# Mutating a minibinder against a DUF2249 protein

The starting design is a 75-residue helical minibinder. It sits against a DUF2249 domain-containing protein from Zoogloeaceae, on a surface made mostly of helices and loops. The target sequence may represent just one domain of that protein.

Target: MEETAMFDTAVHSFDARGVAKRFRHAAIFGALEALSDGETMRFVNDHDPLPLLDQIQQRYGRQVGIAYVAREPGNIVIDFSVQVSEAAAGTAAAGTAAGSCGGGNGCGCSGG

Starting design: SPVEAVYRALAPDFSGDPYQARIMAALTREDLAEILRKSGNRAAALRVLRRVFERAGIDDDFELEPYFNYIVRKA

All structures and binding effects described here are predicted by computation, and none is measured in the laboratory.

The binder's Phe14, in helix 1, and Gln20, in helix 2, rest on target Leu50. Binder Asp17 lies against the target's His47 and Asp48, hydrogen bonding to the backbone of the latter, while binder Pro18 and Tyr19 meet target Pro73 and His47, respectively. A binder loop brings Asp60 and Phe62 to the target's basic Lys21, with Phe62 also reaching Arg22. Finally, binder helix 5 lays Pro66, Tyr67, Tyr70 and Arg73 along the target helix bearing Pro51, Asp54 and Gln58.

Every mutation is in the binder. Each variant is built from, and compared with, the best design so far, called the incumbent.

## F62Y

The binder's loop residue Phe62 lies against target Lys21 and Arg22, and F62Y adds a hydroxyl to its ring. The mutation is predicted to be deleterious. No reliable binding arrangement emerges, so there are no new contacts to explain the loss.

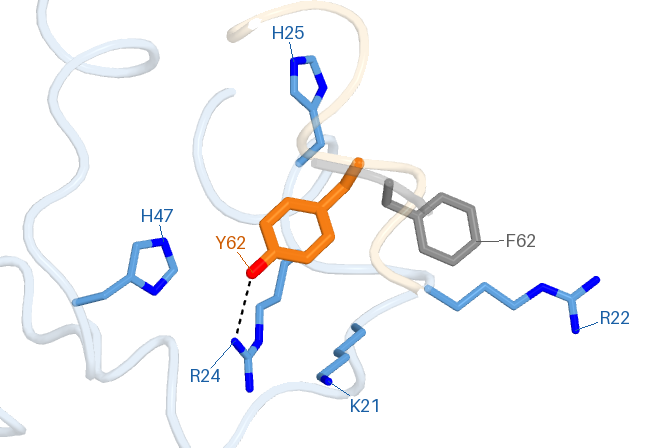
F62Y near target Lys21, Arg22, His25 and His47, with the old side chain in gray, the new one in orange and target residues in blue. These views use one predicted model apiece and draw its polar contacts as dashes; only those that persist from model to model count as bonds in the text.

## D13E

Asp13, in binder helix 1, only grazes target Leu50. D13E lengthens the side chain while keeping its charge. The predicted effect is neutral, and the incumbent stays. Glu13 makes the same glancing contact, and binder Asp60 loses touch with target Lys21. The extra length seems to matter little at this peripheral position.

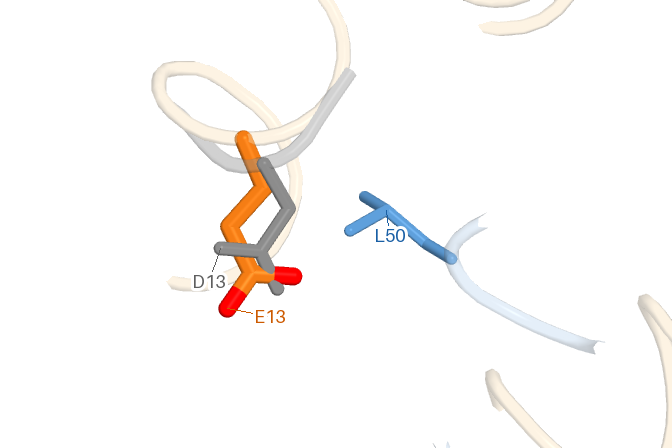
D13E beside target Leu50, with the old binder superimposed on the new pose.

## D13N

D13N keeps the size of the aspartate that brushes target Leu50 but removes its charge. This is predicted to be deleterious, and the variant's placement on the target is uncertain. Since glutamate is tolerated, negative charge may be useful here, although no contact shows why.

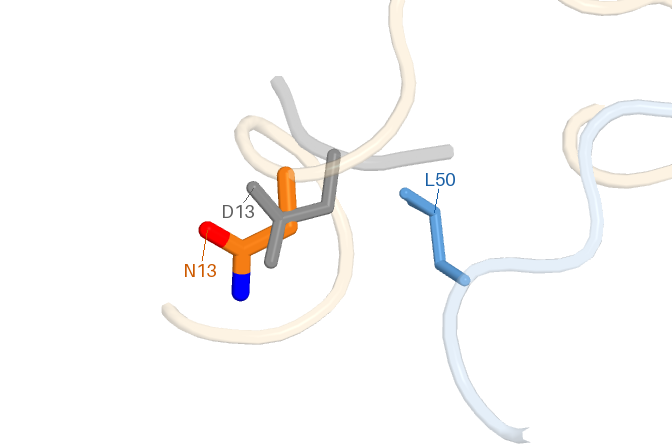
D13N shown with target Leu50.

## D13R, G16F, Y19W and Y67G

In the incumbent, Asp13 skims target Leu50, the loop residue Gly16 has no lasting target contact, Tyr19 leans on target His47, and Tyr67 covers target Pro51. Together the four mutations are predicted to be strongly deleterious, with no dependable model of the complex. Reversing a charge, adding bulk and putting glycine in a helix are all plausible causes that cannot be separated here.

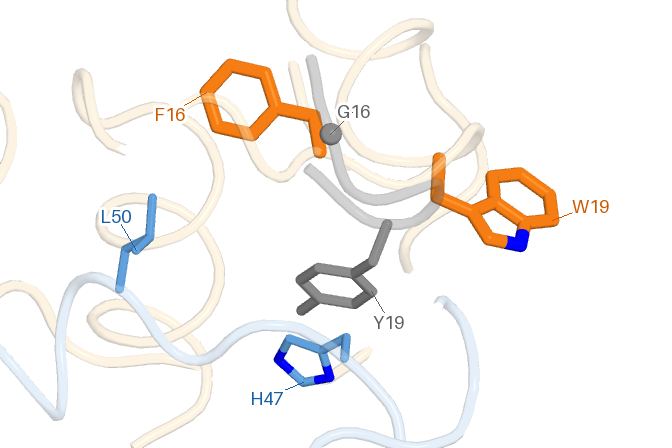
G16F and Y19W near target His47 and Leu50, with the variant overlaid on the earlier design's pose.

## D13E, S15A, F62Y and P66L

In helix 1, Asp13 is at the edge of target Leu50 and Ser15 has no steady partner on the target. Phe62 rests on target Lys21 and Arg22, and Pro66, in helix 5, on target Pro51. The combination is predicted to be beneficial and becomes the incumbent.

Glu13 and Ala15 add no contacts. Tyr62 now meets target His25, Leu66 reaches target His25, Leu52 and Gln55, and the unchanged binder Glu63 gains a hydrogen bond to target His47. Leucine's longer hydrophobic side chain is an attractive explanation, but neither P66L nor S15A is tested alone. F62Y, unfavorable by itself, is carried forward here, a reminder that a mutation must be judged in context.

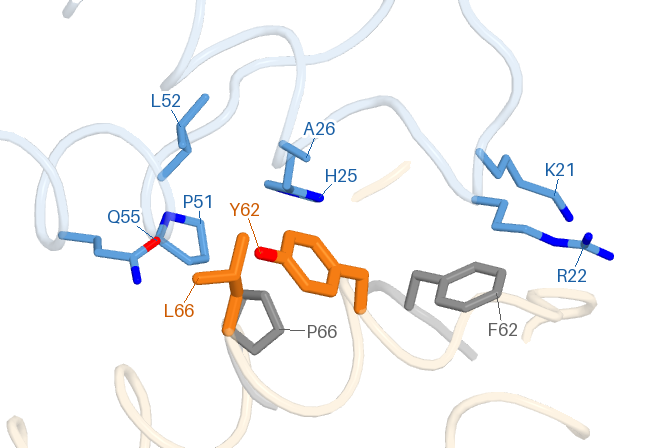
P66L and F62Y among target Lys21, Arg22, His25, Pro51, Leu52 and Gln55.

## Q20K, Y62R, Y67W and R73Y

The incumbent's Gln20 touches target Leu50 and hydrogen bonds to the backbone of target Asp48. Tyr62 sits on target His25, Tyr67 sits on target Pro51, and Arg73 contacts target Gln58 while forming a salt bridge with target Asp54. Replacing all four is predicted to be highly deleterious, and the binder finds no convincing pose. Removing the salt bridge and placing arginine near a basic patch could both contribute.

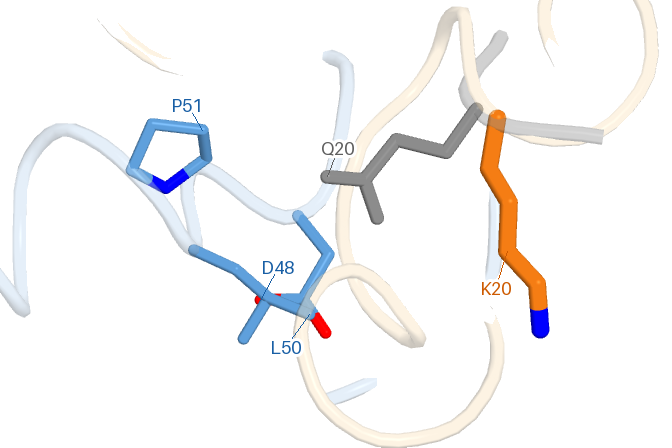
Q20K near target Asp48, Leu50 and Pro51, with the variant placed on the earlier design's pose.

## N41D

Asn41 lies in a binder loop and makes no persistent contact with the target. N41D gives it a negative charge. The prediction is beneficial, so this variant takes over as incumbent. Asp41 also stays clear of the target, leaving the gain unexplained by contacts. An effect on the binder's own fold or overall charge is possible.

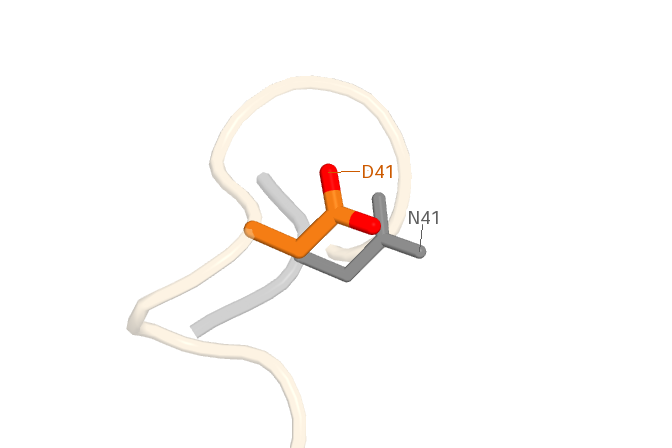
N41D, with no target residue close enough to be drawn.

## F14M

Phe14 presses its ring against target Leu50 from helix 1. F14M substitutes a flexible hydrophobic chain, a change predicted to be strongly deleterious. Met14 hardly reaches Leu50, and binder Arg73 no longer packs against target Asp54. Hydrophobicity alone appears insufficient, perhaps because a broad, rigid ring covers the leucine better.

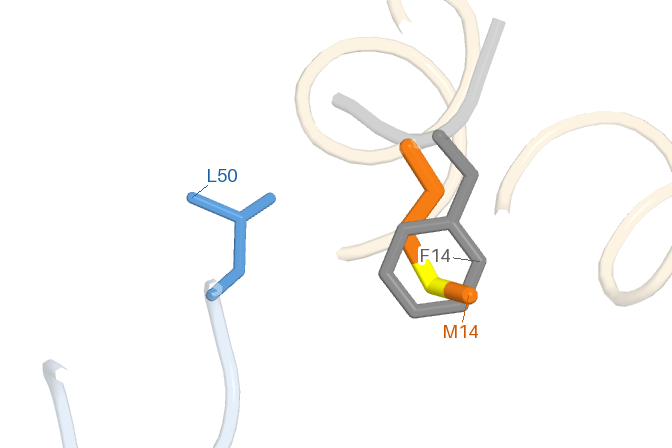
F14M next to target Leu50.

## Q20N

Gln20, in helix 2, hydrogen bonds to the backbone of target Asp48. Q20N shortens it by one methylene. This mutation is predicted to be strongly beneficial and is adopted into the incumbent. Asn20 makes the same hydrogen bond, so no new contact accounts for the gain. A shorter amide may fit the gap better or give up less freedom on binding.

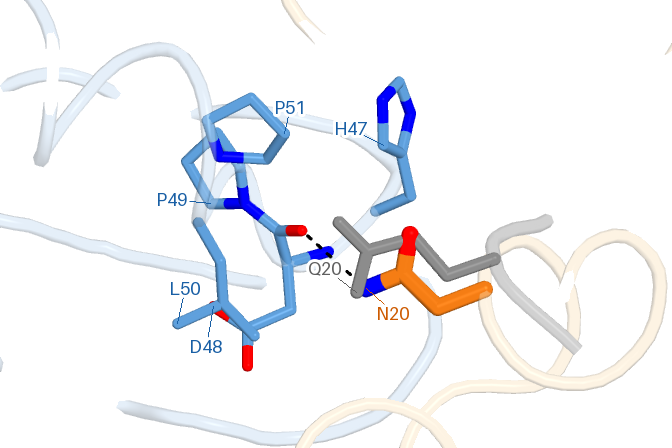
Q20N beside the target segment from His47 through Asp48 to Pro51.

## E63H

The binder's loop residue Glu63 hydrogen bonds to target His47, and E63H exchanges its carboxylate for an imidazole. The predicted effect is severely deleterious. His63 rests against His47 without the hydrogen bond. Binder Tyr62 also loses a contact the incumbent now makes with target Lys21, and Leu66 comes away from target Pro51 and Gln55. The polar link may help position this whole stretch.

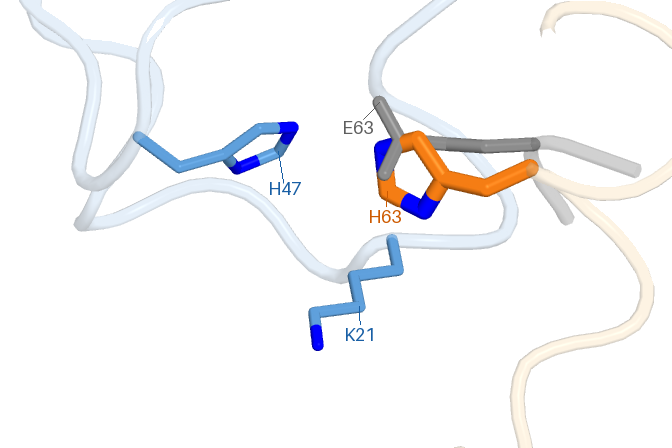
E63H with target Lys21 and His47.

## R73E

Arg73, in helix 5, lies against target Asp54 and Gln58 and forms a salt bridge with the aspartate. Reversing its charge with R73E is predicted to be deleterious. Glu73 gains a hydrogen bond to Gln58 but brings negative charge close to Asp54, and binder Leu66 leaves target Pro51. The new bond probably cannot compensate for turning attraction into repulsion.

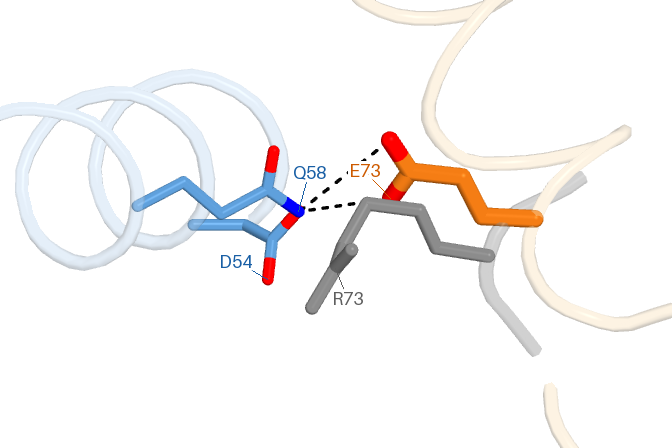
R73E facing target Asp54 and Gln58.

## Y19H

Tyr19, in helix 2, packs against target His47. Y19H offers a smaller aromatic ring. The variant is predicted to be neutral, so tyrosine is retained. His19 keeps the contact, which suggests that either ring can provide the surface needed here.

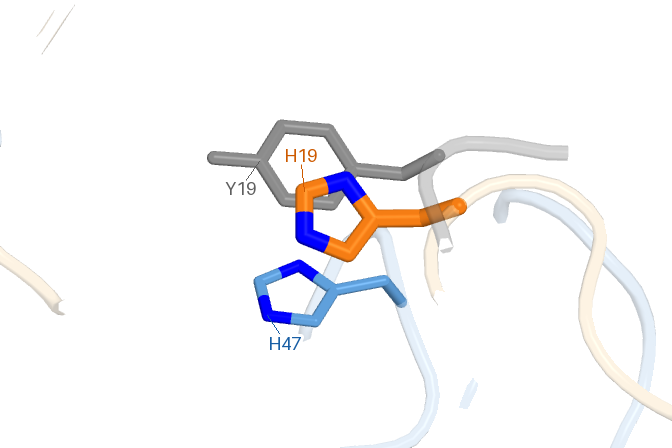
Y19H alongside target His47.

## F14N

F14N replaces the ring that covers target Leu50 with a small polar amide. A large deleterious effect is predicted. Asn14 makes only marginal contact with Leu50, and the binder shifts on the target. Its Asp60 gains packing against target Lys21, while Tyr62 loses that residue and Leu66 loses target Pro51. As with methionine, poor coverage of Leu50 is the likely cause.

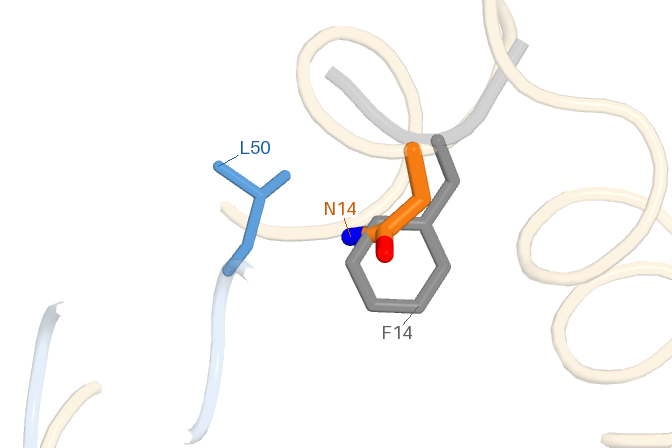
F14N near target Leu50.

## Y67L

Tyr67, in helix 5, lies on target Pro51, and Y67L makes it aliphatic. This substitution is predicted to be deleterious. Leu67 only brushes Pro51. Binder Leu66 loses that proline, while Phe14 picks it up and Tyr62 gains target His25. Aromatic faces often stack well on proline rings, and leucine probably cannot reproduce that fit.

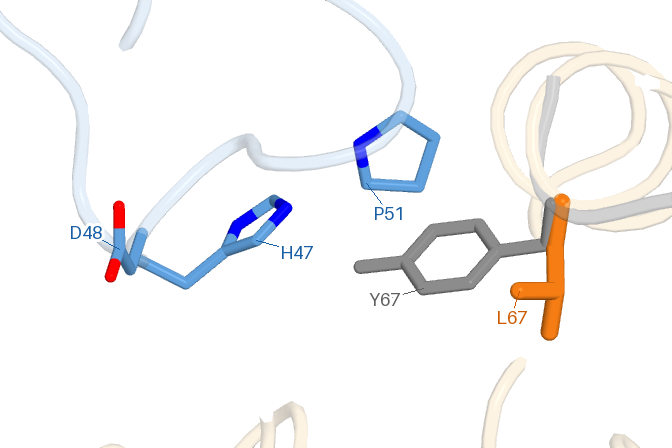
Y67L with target His47, Asp48 and Pro51.

## Y70W

Tyr70, also in helix 5, spans target Leu50, Pro51 and Asp54. Y70W enlarges its ring system and is predicted to be very deleterious. Trp70 touches the same residues, but binder Phe14 loses target Leu50, and Tyr62 moves from target Lys21 and Arg22 to His25. The indole may be too bulky, keeping its own contacts at the expense of others.

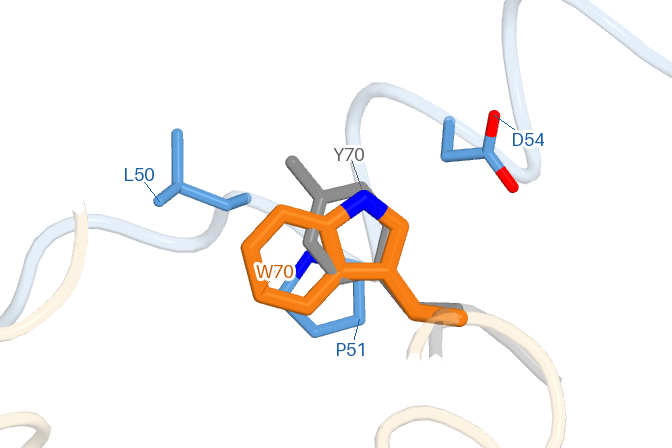
Y70W against target Leu50, Pro51 and Asp54.

## Y62L, L66K, Y67M and R73E

Before mutation, Tyr62 contacts target Lys21 and Arg22, and Leu66 contacts target His25, Pro51 and Gln55. Tyr67 rests on target Pro51, while Arg73 pairs with target Asp54 and touches Gln58. The set is predicted to be strongly deleterious, and no trustworthy pose results. R73E is unfavorable alone. Losing aromatic rings and adding charge at a packing position may compound the damage.

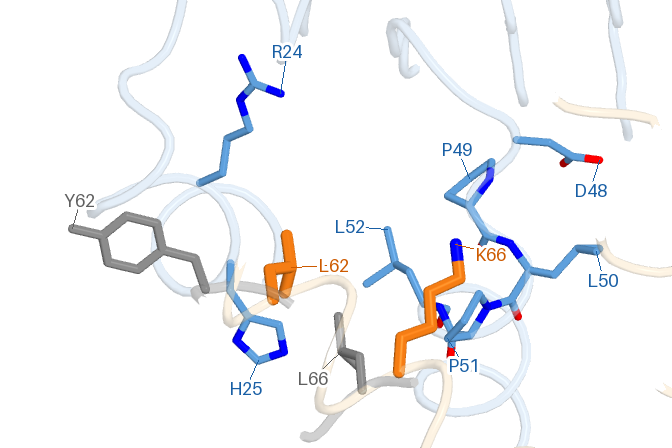
Y62L and L66K near target His25, Leu50, Pro51 and Leu52, with the variant superimposed on the earlier design's pose.

## Y67I

Y67I puts a beta-branched side chain in place of the tyrosine on target Pro51. The prediction for this variant is deleterious. Ile67 does pack against Pro51, but binder Leu66 loses its contact there, as it does with Y67L. Both results suggest that tyrosine's shape helps seat this turn of helix 5.

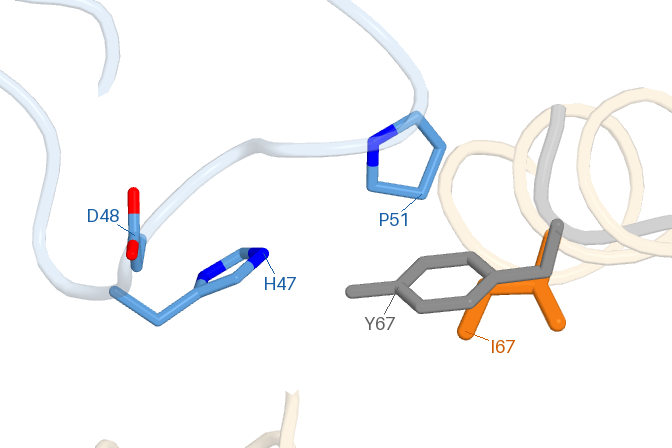
Y67I beside target His47, Asp48 and Pro51.

## E63D

E63D shortens the glutamate that hydrogen bonds to target His47 while preserving its charge. It is predicted to be deleterious. Asp63 scarcely touches His47, and the bond is gone. Taken with E63H, this suggests that the position needs both a suitable acceptor and enough reach.

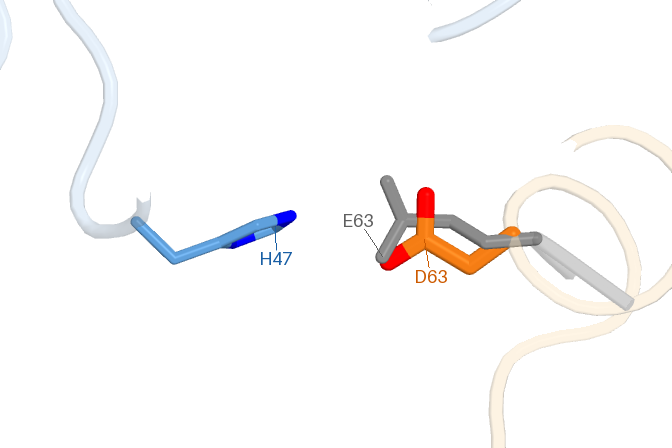
E63D near target His47.

## E63A, L66I, Y67N and Y70F

Glu63 bonds to target His47, and Leu66 packs on target His25, Pro51 and Gln55. Tyr67 and Tyr70 both cover target Pro51, with Tyr70 extending to Leu50 and Asp54. Changing all four is predicted to be highly deleterious and leaves the binding mode unresolved. Losing the Glu63 bond and the Tyr67 ring would fit the single-mutation results, but the effects of L66I and Y70F remain unknown.

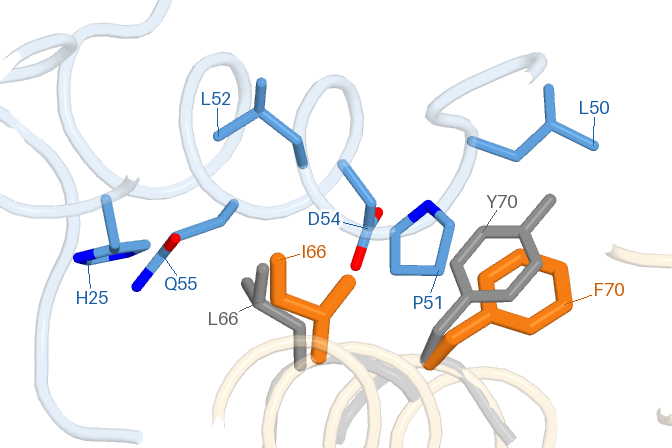
L66I and Y70F near target His25, Leu50, Pro51, Asp54 and Gln55, with the variant overlaid on the earlier design's pose.

## The final design

The best design overall carries D13E, S15A, Q20N, N41D, F62Y and P66L. Its interface is modelled with confidence, and together its mutations are predicted to be strongly beneficial relative to the start.

Final design: SPVEAVYRALAPEFAGDPYNARIMAALTREDLAEILRKSGDRAAALRVLRRVFERAGIDDDYELELYFNYIVRKA

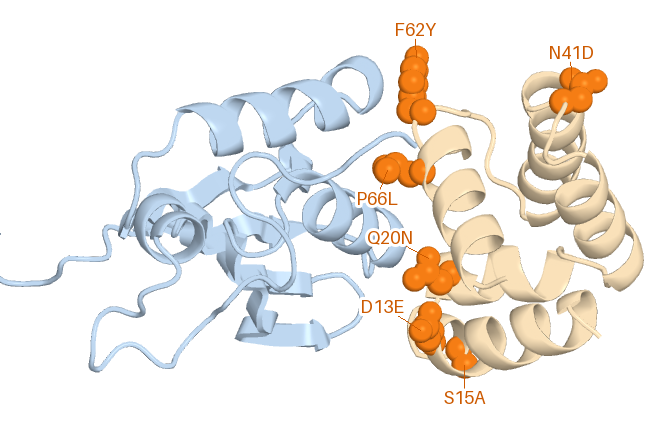
The final complex, with the target in pale blue, the binder in pale orange and side chains that differ from the start as orange spheres.

## What this target wants from a binder

The predictions favor well-fitted aromatic rings over the target's Leu50 and Pro51, supplied by binder Phe14, Tyr67 and Tyr70. Leu66 extends this packing toward target His25 and Gln55, and Tyr62 lies on target Lys21 and Arg22, although these two are supported only as part of a combination.

Around this core, the predictions favor polar groups of matching length and charge. Binder Asn20 suits the backbone of target Asp48, Glu63 reaches target His47, and Arg73 complements target Asp54. Binder Asp17 also bonds to the Asp48 backbone and Asp60 forms a salt bridge with target Lys21, but neither is tested by mutation. Binder position 19 accepts tyrosine or histidine, and acidic residues are preferred at 13 and 41 for reasons the contacts do not reveal.

The changes to avoid, by these predictions, are giving up the rings at binder positions 14 and 67, enlarging Tyr70 to tryptophan, shortening Glu63 or replacing it with histidine, and placing negative charge opposite target Asp54.